# Side-chain changes in a nanobody designed against a PLAT domain-containing protein

The target was a PLAT domain-containing protein from Cytophagales.

Target sequence: MTKILLTKLQCIVNDEIDEDEVFLKYKGEKIWPDSGLYRGIDTSETFDVNVTIENESPEEPMVVELWDFDFLSANDFLGTFTMKIGSDTEGSFSTSMALKEEGSTASYILYWEIL

Starting nanobody, numbered sequentially like the target: QVQLVESGGGLVQAGGSLRLSCAASGRTSSIIAMGWYRQAPGKQRELVAAITSDGNTKYGDFVKGRFTISRGNAKNTVYLQMNSLSVEDTAVYYCAAKAFPSGWNRNSLGNEEIYWGQGTQVTVSS

Every structure and binding effect described here was predicted by computation, not measured.

1. The first candidate changed A to V at position 96, K to Y at 98 and I to H at 114, all in the binder's CDR3. A96 had rested against target L72 and I114 against S73, while K98 had hydrogen-bonded to target N75 and the backbone of D70 and S73. In this model, the changes appeared to leave the binder far worse at binding. No reliable pose emerged. Losing the lysine's hydrogen bonds was a plausible cause, though not separable from the other changes.

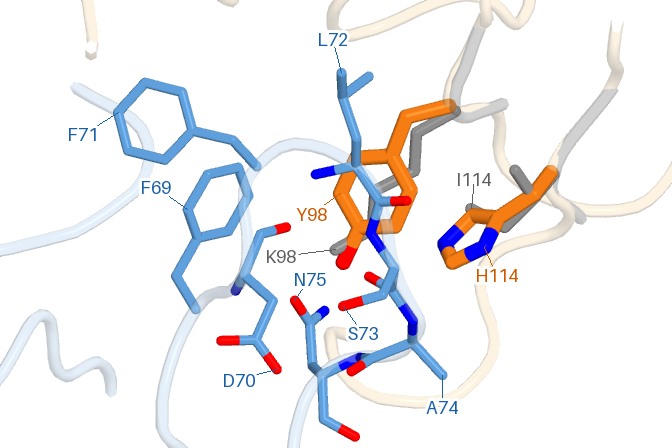
Binder changes at 98 (K to Y) and 114 (I to H), old side chains gray and new orange, with target residues including D70, S73 and N75 in blue. The close-ups each come from a single predicted structure, whose polar contacts are dashed; the text goes by what most predictions agree on, which may be fewer bonds.

2. This candidate changed I to T at position 32, T to R at 52, A to G at 97 and G to A at 110. T52 had sat against target L37, F69 and F71; the others had only grazed the target. Much weaker binding was computed than for the parent sequence, still the starting nanobody. The binder could not be placed reliably, perhaps because a long, charged arginine suited that hydrophobic patch poorly.

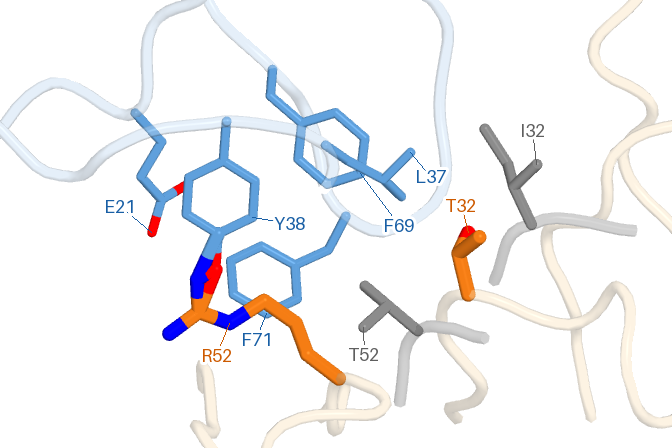
Binder positions 52 (T to R) and 32 (I to T), with target L37, F69 and F71.

3. Next came D to Q at position 54, N to I at 56 and E to S at 112. D54 had brushed target G36 and L37, N56 had lain against Y38 and F71, and E112 had hydrogen-bonded to N75. The predicted effect, relative to the parent sequence, was to reduce binding. The pose was uncertain, but serine may have been too short to reach target N75.

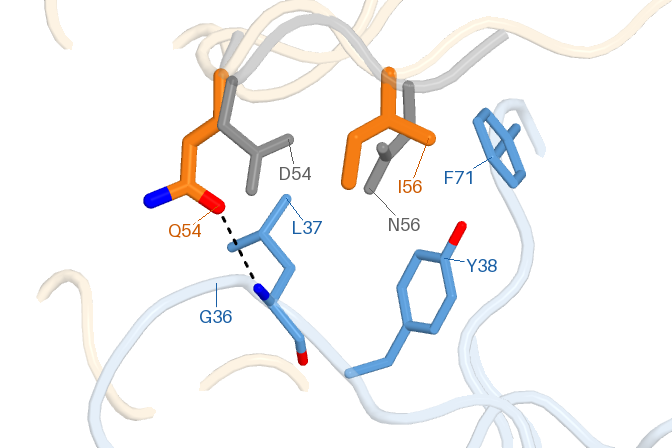
Binder positions 56 (N to I) and 54 (D to Q), with target G36, L37, Y38 and F71.

4. The changes were I to T at position 32, S to A at 53, G to P at 110 and E to Q at 112. I32 and S53 had lightly touched target L37, G110 had grazed W67, and E112 had bonded to N75. The candidate's modelled affinity seemed far lower than that of the parent sequence. No dependable complex was obtained. Proline may have restricted a CDR3 conformation that glycine allowed.

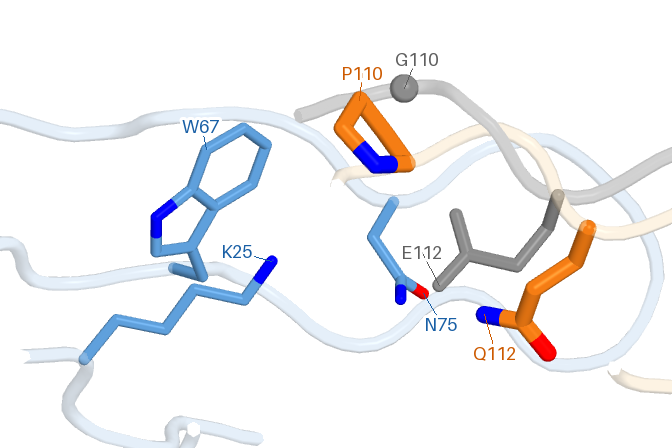
Binder positions 110 (G to P) and 112 (E to Q), with target K25, W67 and N75.

5. Within CDR3, this candidate changed N to K at position 105, R to L at 106 and S to R at 108. N105 and R106 had lacked lasting contacts, and S108 had skimmed target G28. With these changes, the binder likely ranked alongside the parent sequence in predicted binding, and they were not kept. L106 met target L37, while R108 formed a salt bridge and N107 a hydrogen bond with target E29. The added contacts did not explain the unchanged result.

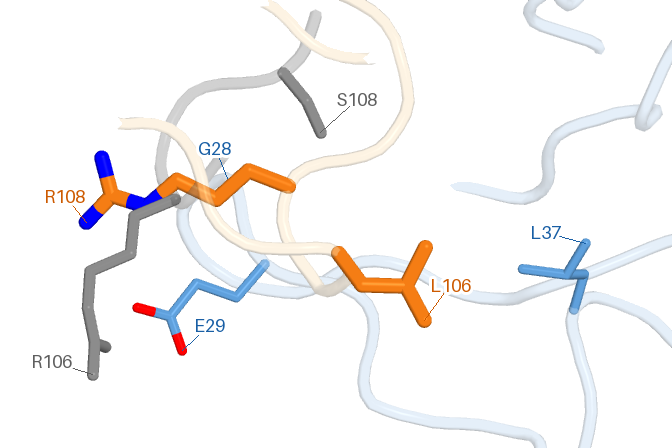
Binder positions 108 (S to R) and 106 (R to L), with target G28, E29 and L37.

6. The same loop received W to Y at position 104, R to E at 106 and N to R at 107. Of the old residues, only N107 had reached the target, faintly, at G28. In this model, the changes appeared to leave the binder better at binding, and the candidate became the parent sequence. R107 hydrogen-bonded to the backbone of target K30 through both its backbone and its side chain. E106 brushed target K30 and L37, and Y104 made no lasting contact. The new bonds may have anchored the loop to the target's strand, and glutamate may have been a better neighbour for that lysine.

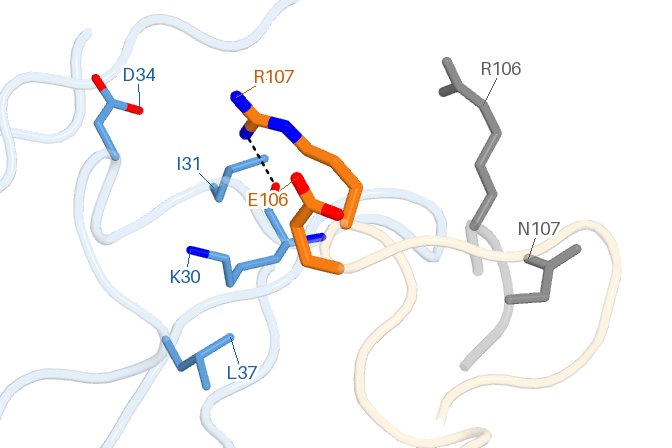
Binder positions 107 (N to R) and 106 (R to E), with target K30, I31, D34 and L37.

7. This candidate changed K to E at position 58, R to K at 107, L to I at 109 and I to F at 114. K58 had contacted target F71, R107 the K30 backbone, and I114 S73. L109 had nestled among target F23, K30 and L37, its backbone bonding to K25. Essentially unaltered binding was computed, and the parent sequence stood. Most contacts survived, including both bonds from the binder's backbone. K107 lacked arginine's side-chain bond, I109 lost target L37 and F114 added target L72, so small losses and gains possibly cancelled.

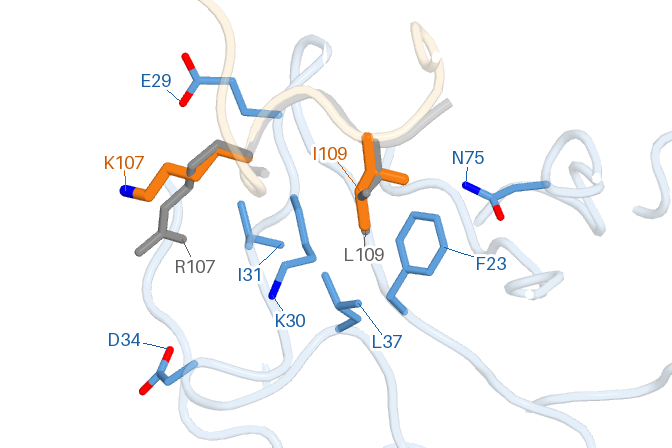
Binder positions 109 (L to I) and 107 (R to K), with target F23, E29, K30 and L37.

8. The changes were M to R at position 34, A to I at 50, R to W at 107 and S to Q at 108. A50 had fitted against target F71 and L72, and R107 had held target K30; M34 and S108 had made marginal contacts. The predicted effect was to reduce binding sharply. No pose was trustworthy. Isoleucine may have crowded the target loop, or arginine at the normally inward-facing position 34 may have disturbed the nanobody's core.

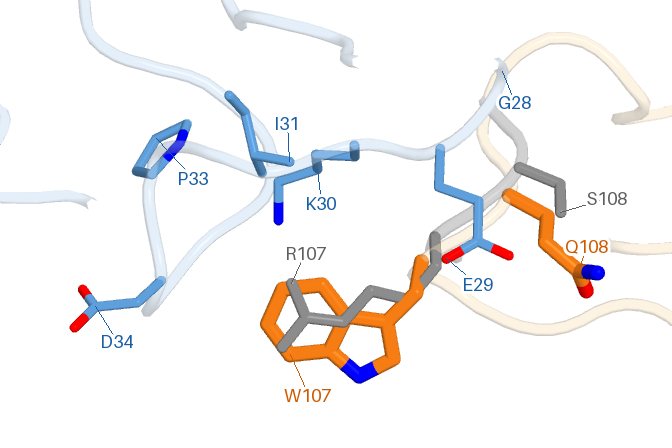
Binder positions 107 (R to W) and 108 (S to Q), with target G28, E29 and K30.

9. Next came T to I at position 52, P to R at 101 and S to G at 102. T52 had lain against target F69 and F71, whereas the other two had no persistent contacts. The candidate's predicted affinity seemed higher, and it became the parent sequence. I52 settled against target Y38 and F71, while R101 and G102 stayed unengaged. Elsewhere, binder Y37 bonded to the backbone of target L72, R107 formed a salt bridge with target E29, and L109 reached target F69. Isoleucine plausibly suited the aromatic patch, although the CDR3 changes may have helped by reshaping that loop.

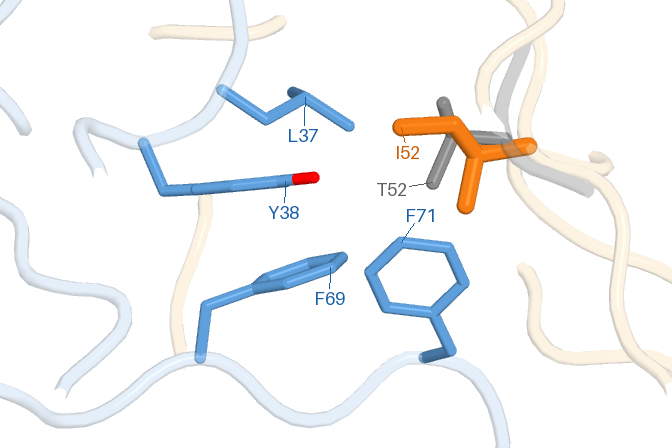
Binder position 52 (T to I), with target L37, Y38, F69 and F71.

10. This candidate changed A to G at position 33, S to V at 53, S to A at 108 and N to D at 111. A33 had grazed target F71 and L72, and S53 target L37; the others had no stable contacts. With these changes, the binder likely ranked above the parent sequence in predicted binding, and replaced it. The new residues hardly engaged the target, but binder K58 gained a salt bridge with target E21, and K98 a contact with target L72. The benefit was therefore probably indirect, perhaps a small shift in seating.

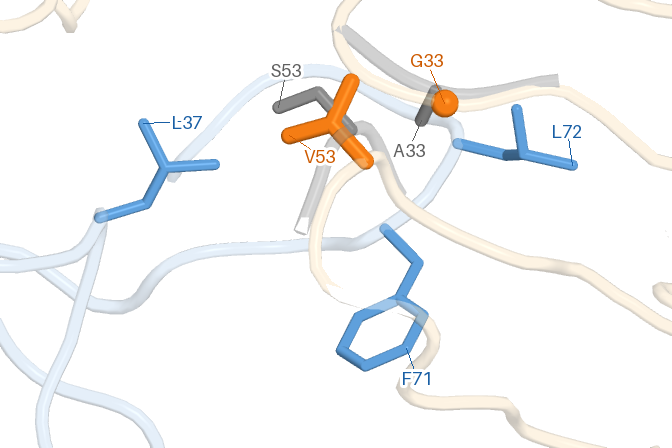
Binder positions 33 (A to G) and 53 (S to V), with target L37, F71 and L72.

11. The changes were G to K at position 35, A to L at 97 and Y to N at 104. G35 and A97 had just reached target L72, and Y104 target L37. In this model, the changes appeared to leave the binder far worse at binding. Its placement was unresolved. The two small residues had probably left room for target L72 that the larger ones filled.

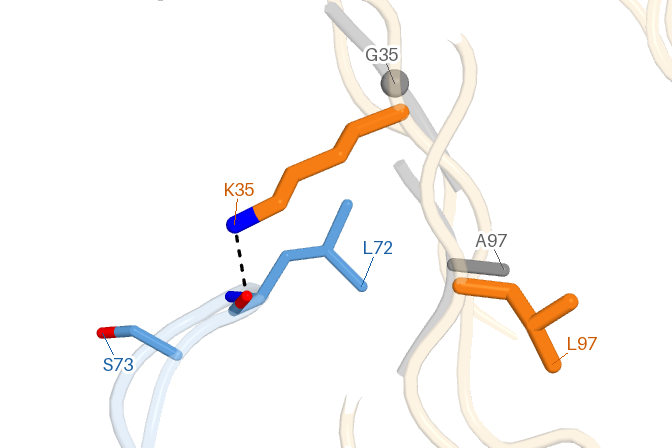
Binder positions 35 (G to K) and 97 (A to L), with target L72 and S73.

12. This candidate changed I back to T at position 52, E to S at 106 and R to G at 107. I52 had contacted target Y38, F69 and F71, E106 had leaned on L37, and R107 had held E29 and K30. Much weaker binding was computed. T52 exchanged target Y38 for L37, S106 disengaged, and G107 bonded to target K25 instead. Binder Y37 lost its hydrogen bond, and L109 its hold on target F23 and K25. New contacts from N56, Y104 and E112 apparently could not offset the loosening of CDR3.

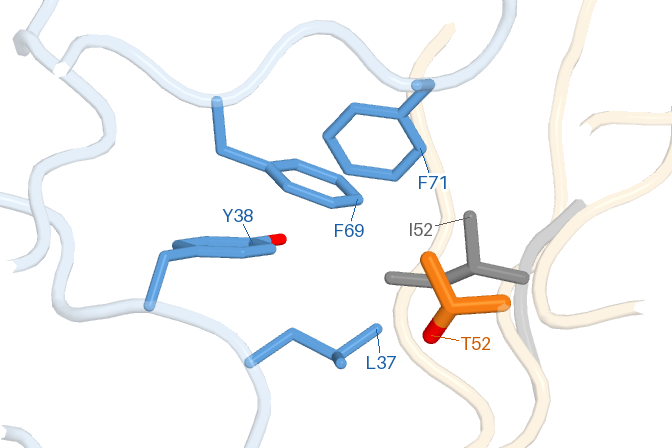
Binder position 52 (I to T), with target L37, Y38, F69 and F71.

13. Next came G to E at position 35, T to S at 57, L to F at 109 and G to R at 110. L109 had sat among target F23, K30, L37 and F69, while the others had made glancing contacts. The predicted effect was to reduce binding greatly. No convincing pose was found. As in candidates 4 and 11, replacing a glycine may have cost flexibility or space, and phenylalanine may have been too bulky at 109.

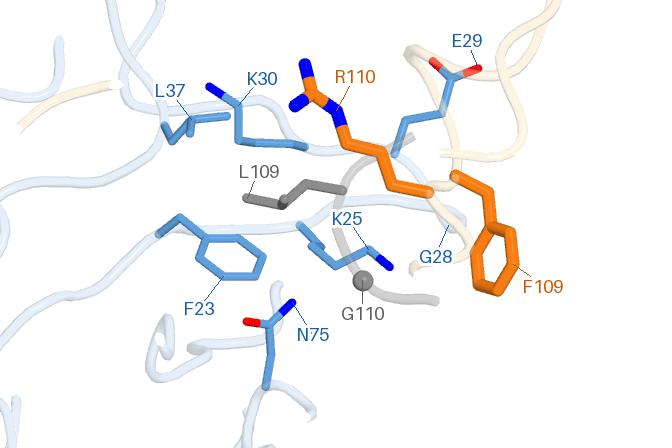
Binder positions 109 (L to F) and 110 (G to R), with target F23, K25, K30, L37 and N75.

14. The changes were A to T at position 50, I to A at 52 and R to Y at 107. A50 had met target F71 and L72, I52 the aromatic patch, and R107 target E29 and K30. The candidate's computed affinity seemed far lower than that of the parent sequence. T50 kept both contacts, but A52 retained only target F71, and Y107 merely brushed arginine's partners. Binder Y37 lost its hydrogen bond, although D54 and E106 gained bonds to target Y38 and G36, respectively. As in candidate 12, positions 52 and 107 changed together, so either could have been responsible.

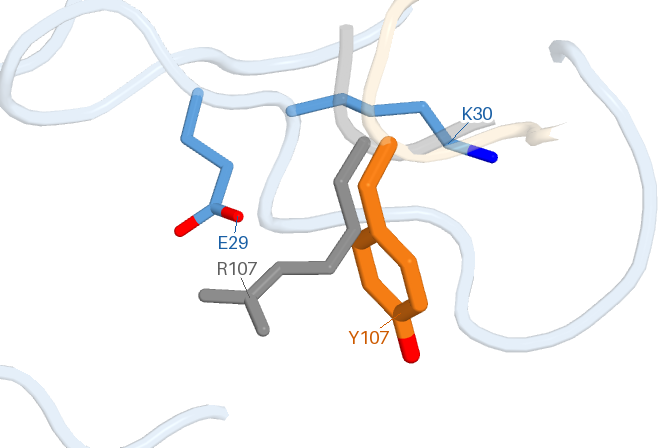
Binder position 107 (R to Y), with target E29 and K30.

15. This candidate changed G to Y at position 33, T to I at 57, K to S at 98 and E to W at 106. K98 had bonded to target D70, S73 and N75 and lain along L72, and E106 had rested on target L37; G33 and T57 had touched only lightly. With these changes, the binder likely ranked far below the parent sequence in predicted binding. The complex was poorly defined. Serine presumably could not replace the lysine's bonds, and tyrosine may have crowded target L72.

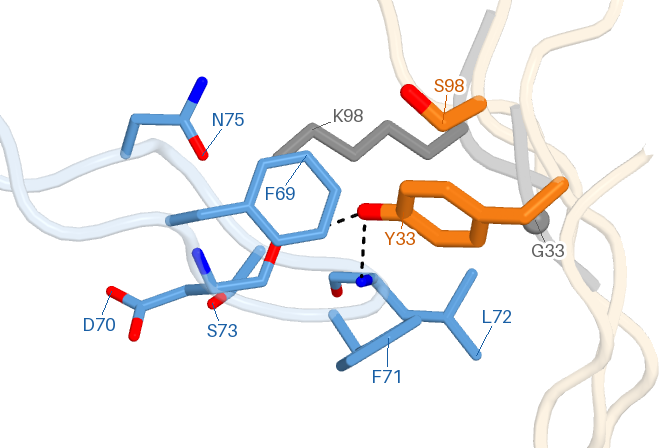
Binder positions 98 (K to S) and 33 (G to Y), with target D70, L72, S73 and N75.

The best design was candidate 10, which also carried the changes from candidates 6 and 9. It was predicted to bind far better than the starting nanobody, with moderate confidence in its interface.

Final sequence: QVQLVESGGGLVQAGGSLRLSCAASGRTSSIIGMGWYRQAPGKQRELVAAIIVDGNTKYGDFVKGRFTISRGNAKNTVYLQMNSLSVEDTAVYYCAAKAFRGGYNERALGDEEIYWGQGTQVTVSS

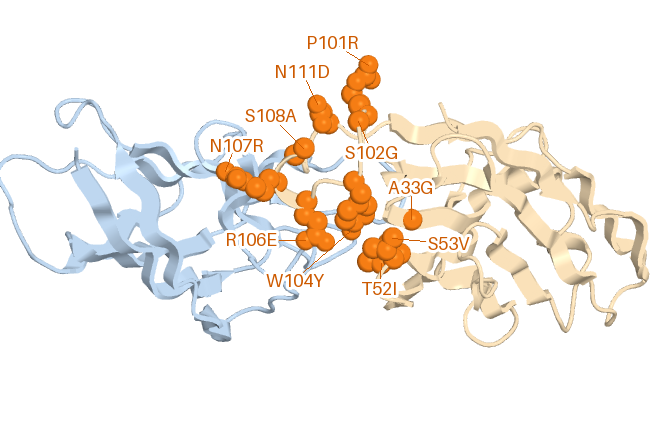
The final complex, with the target pale blue, the binder pale orange and side chains that differ from the start as orange spheres.

The predictions favored a binder that cradled the target loop from F69 to N75. Binder K98 and E112 supplied hydrogen bonds, framework Y37 held target L72, and small residues at 33, 35, 50 and 97 appeared to leave it room. Hydrophobic I52 covered target Y38, F69 and F71, supported by I32, N56 and K58, the last also pairing with target E21. A second grip came from CDR3, where basic R107 engaged target E29 and the K30 backbone, and aliphatic L109 lay against target F23. Lysine and isoleucine, respectively, were tolerated there in an earlier parent sequence.

The predictions disfavored candidates that added bulk or charge around target L72, replaced binder K98 or G110, put arginine or alanine at 52, or put glycine or an aromatic residue at 107. Because every candidate combined several changes, each of these preferences remained an inference.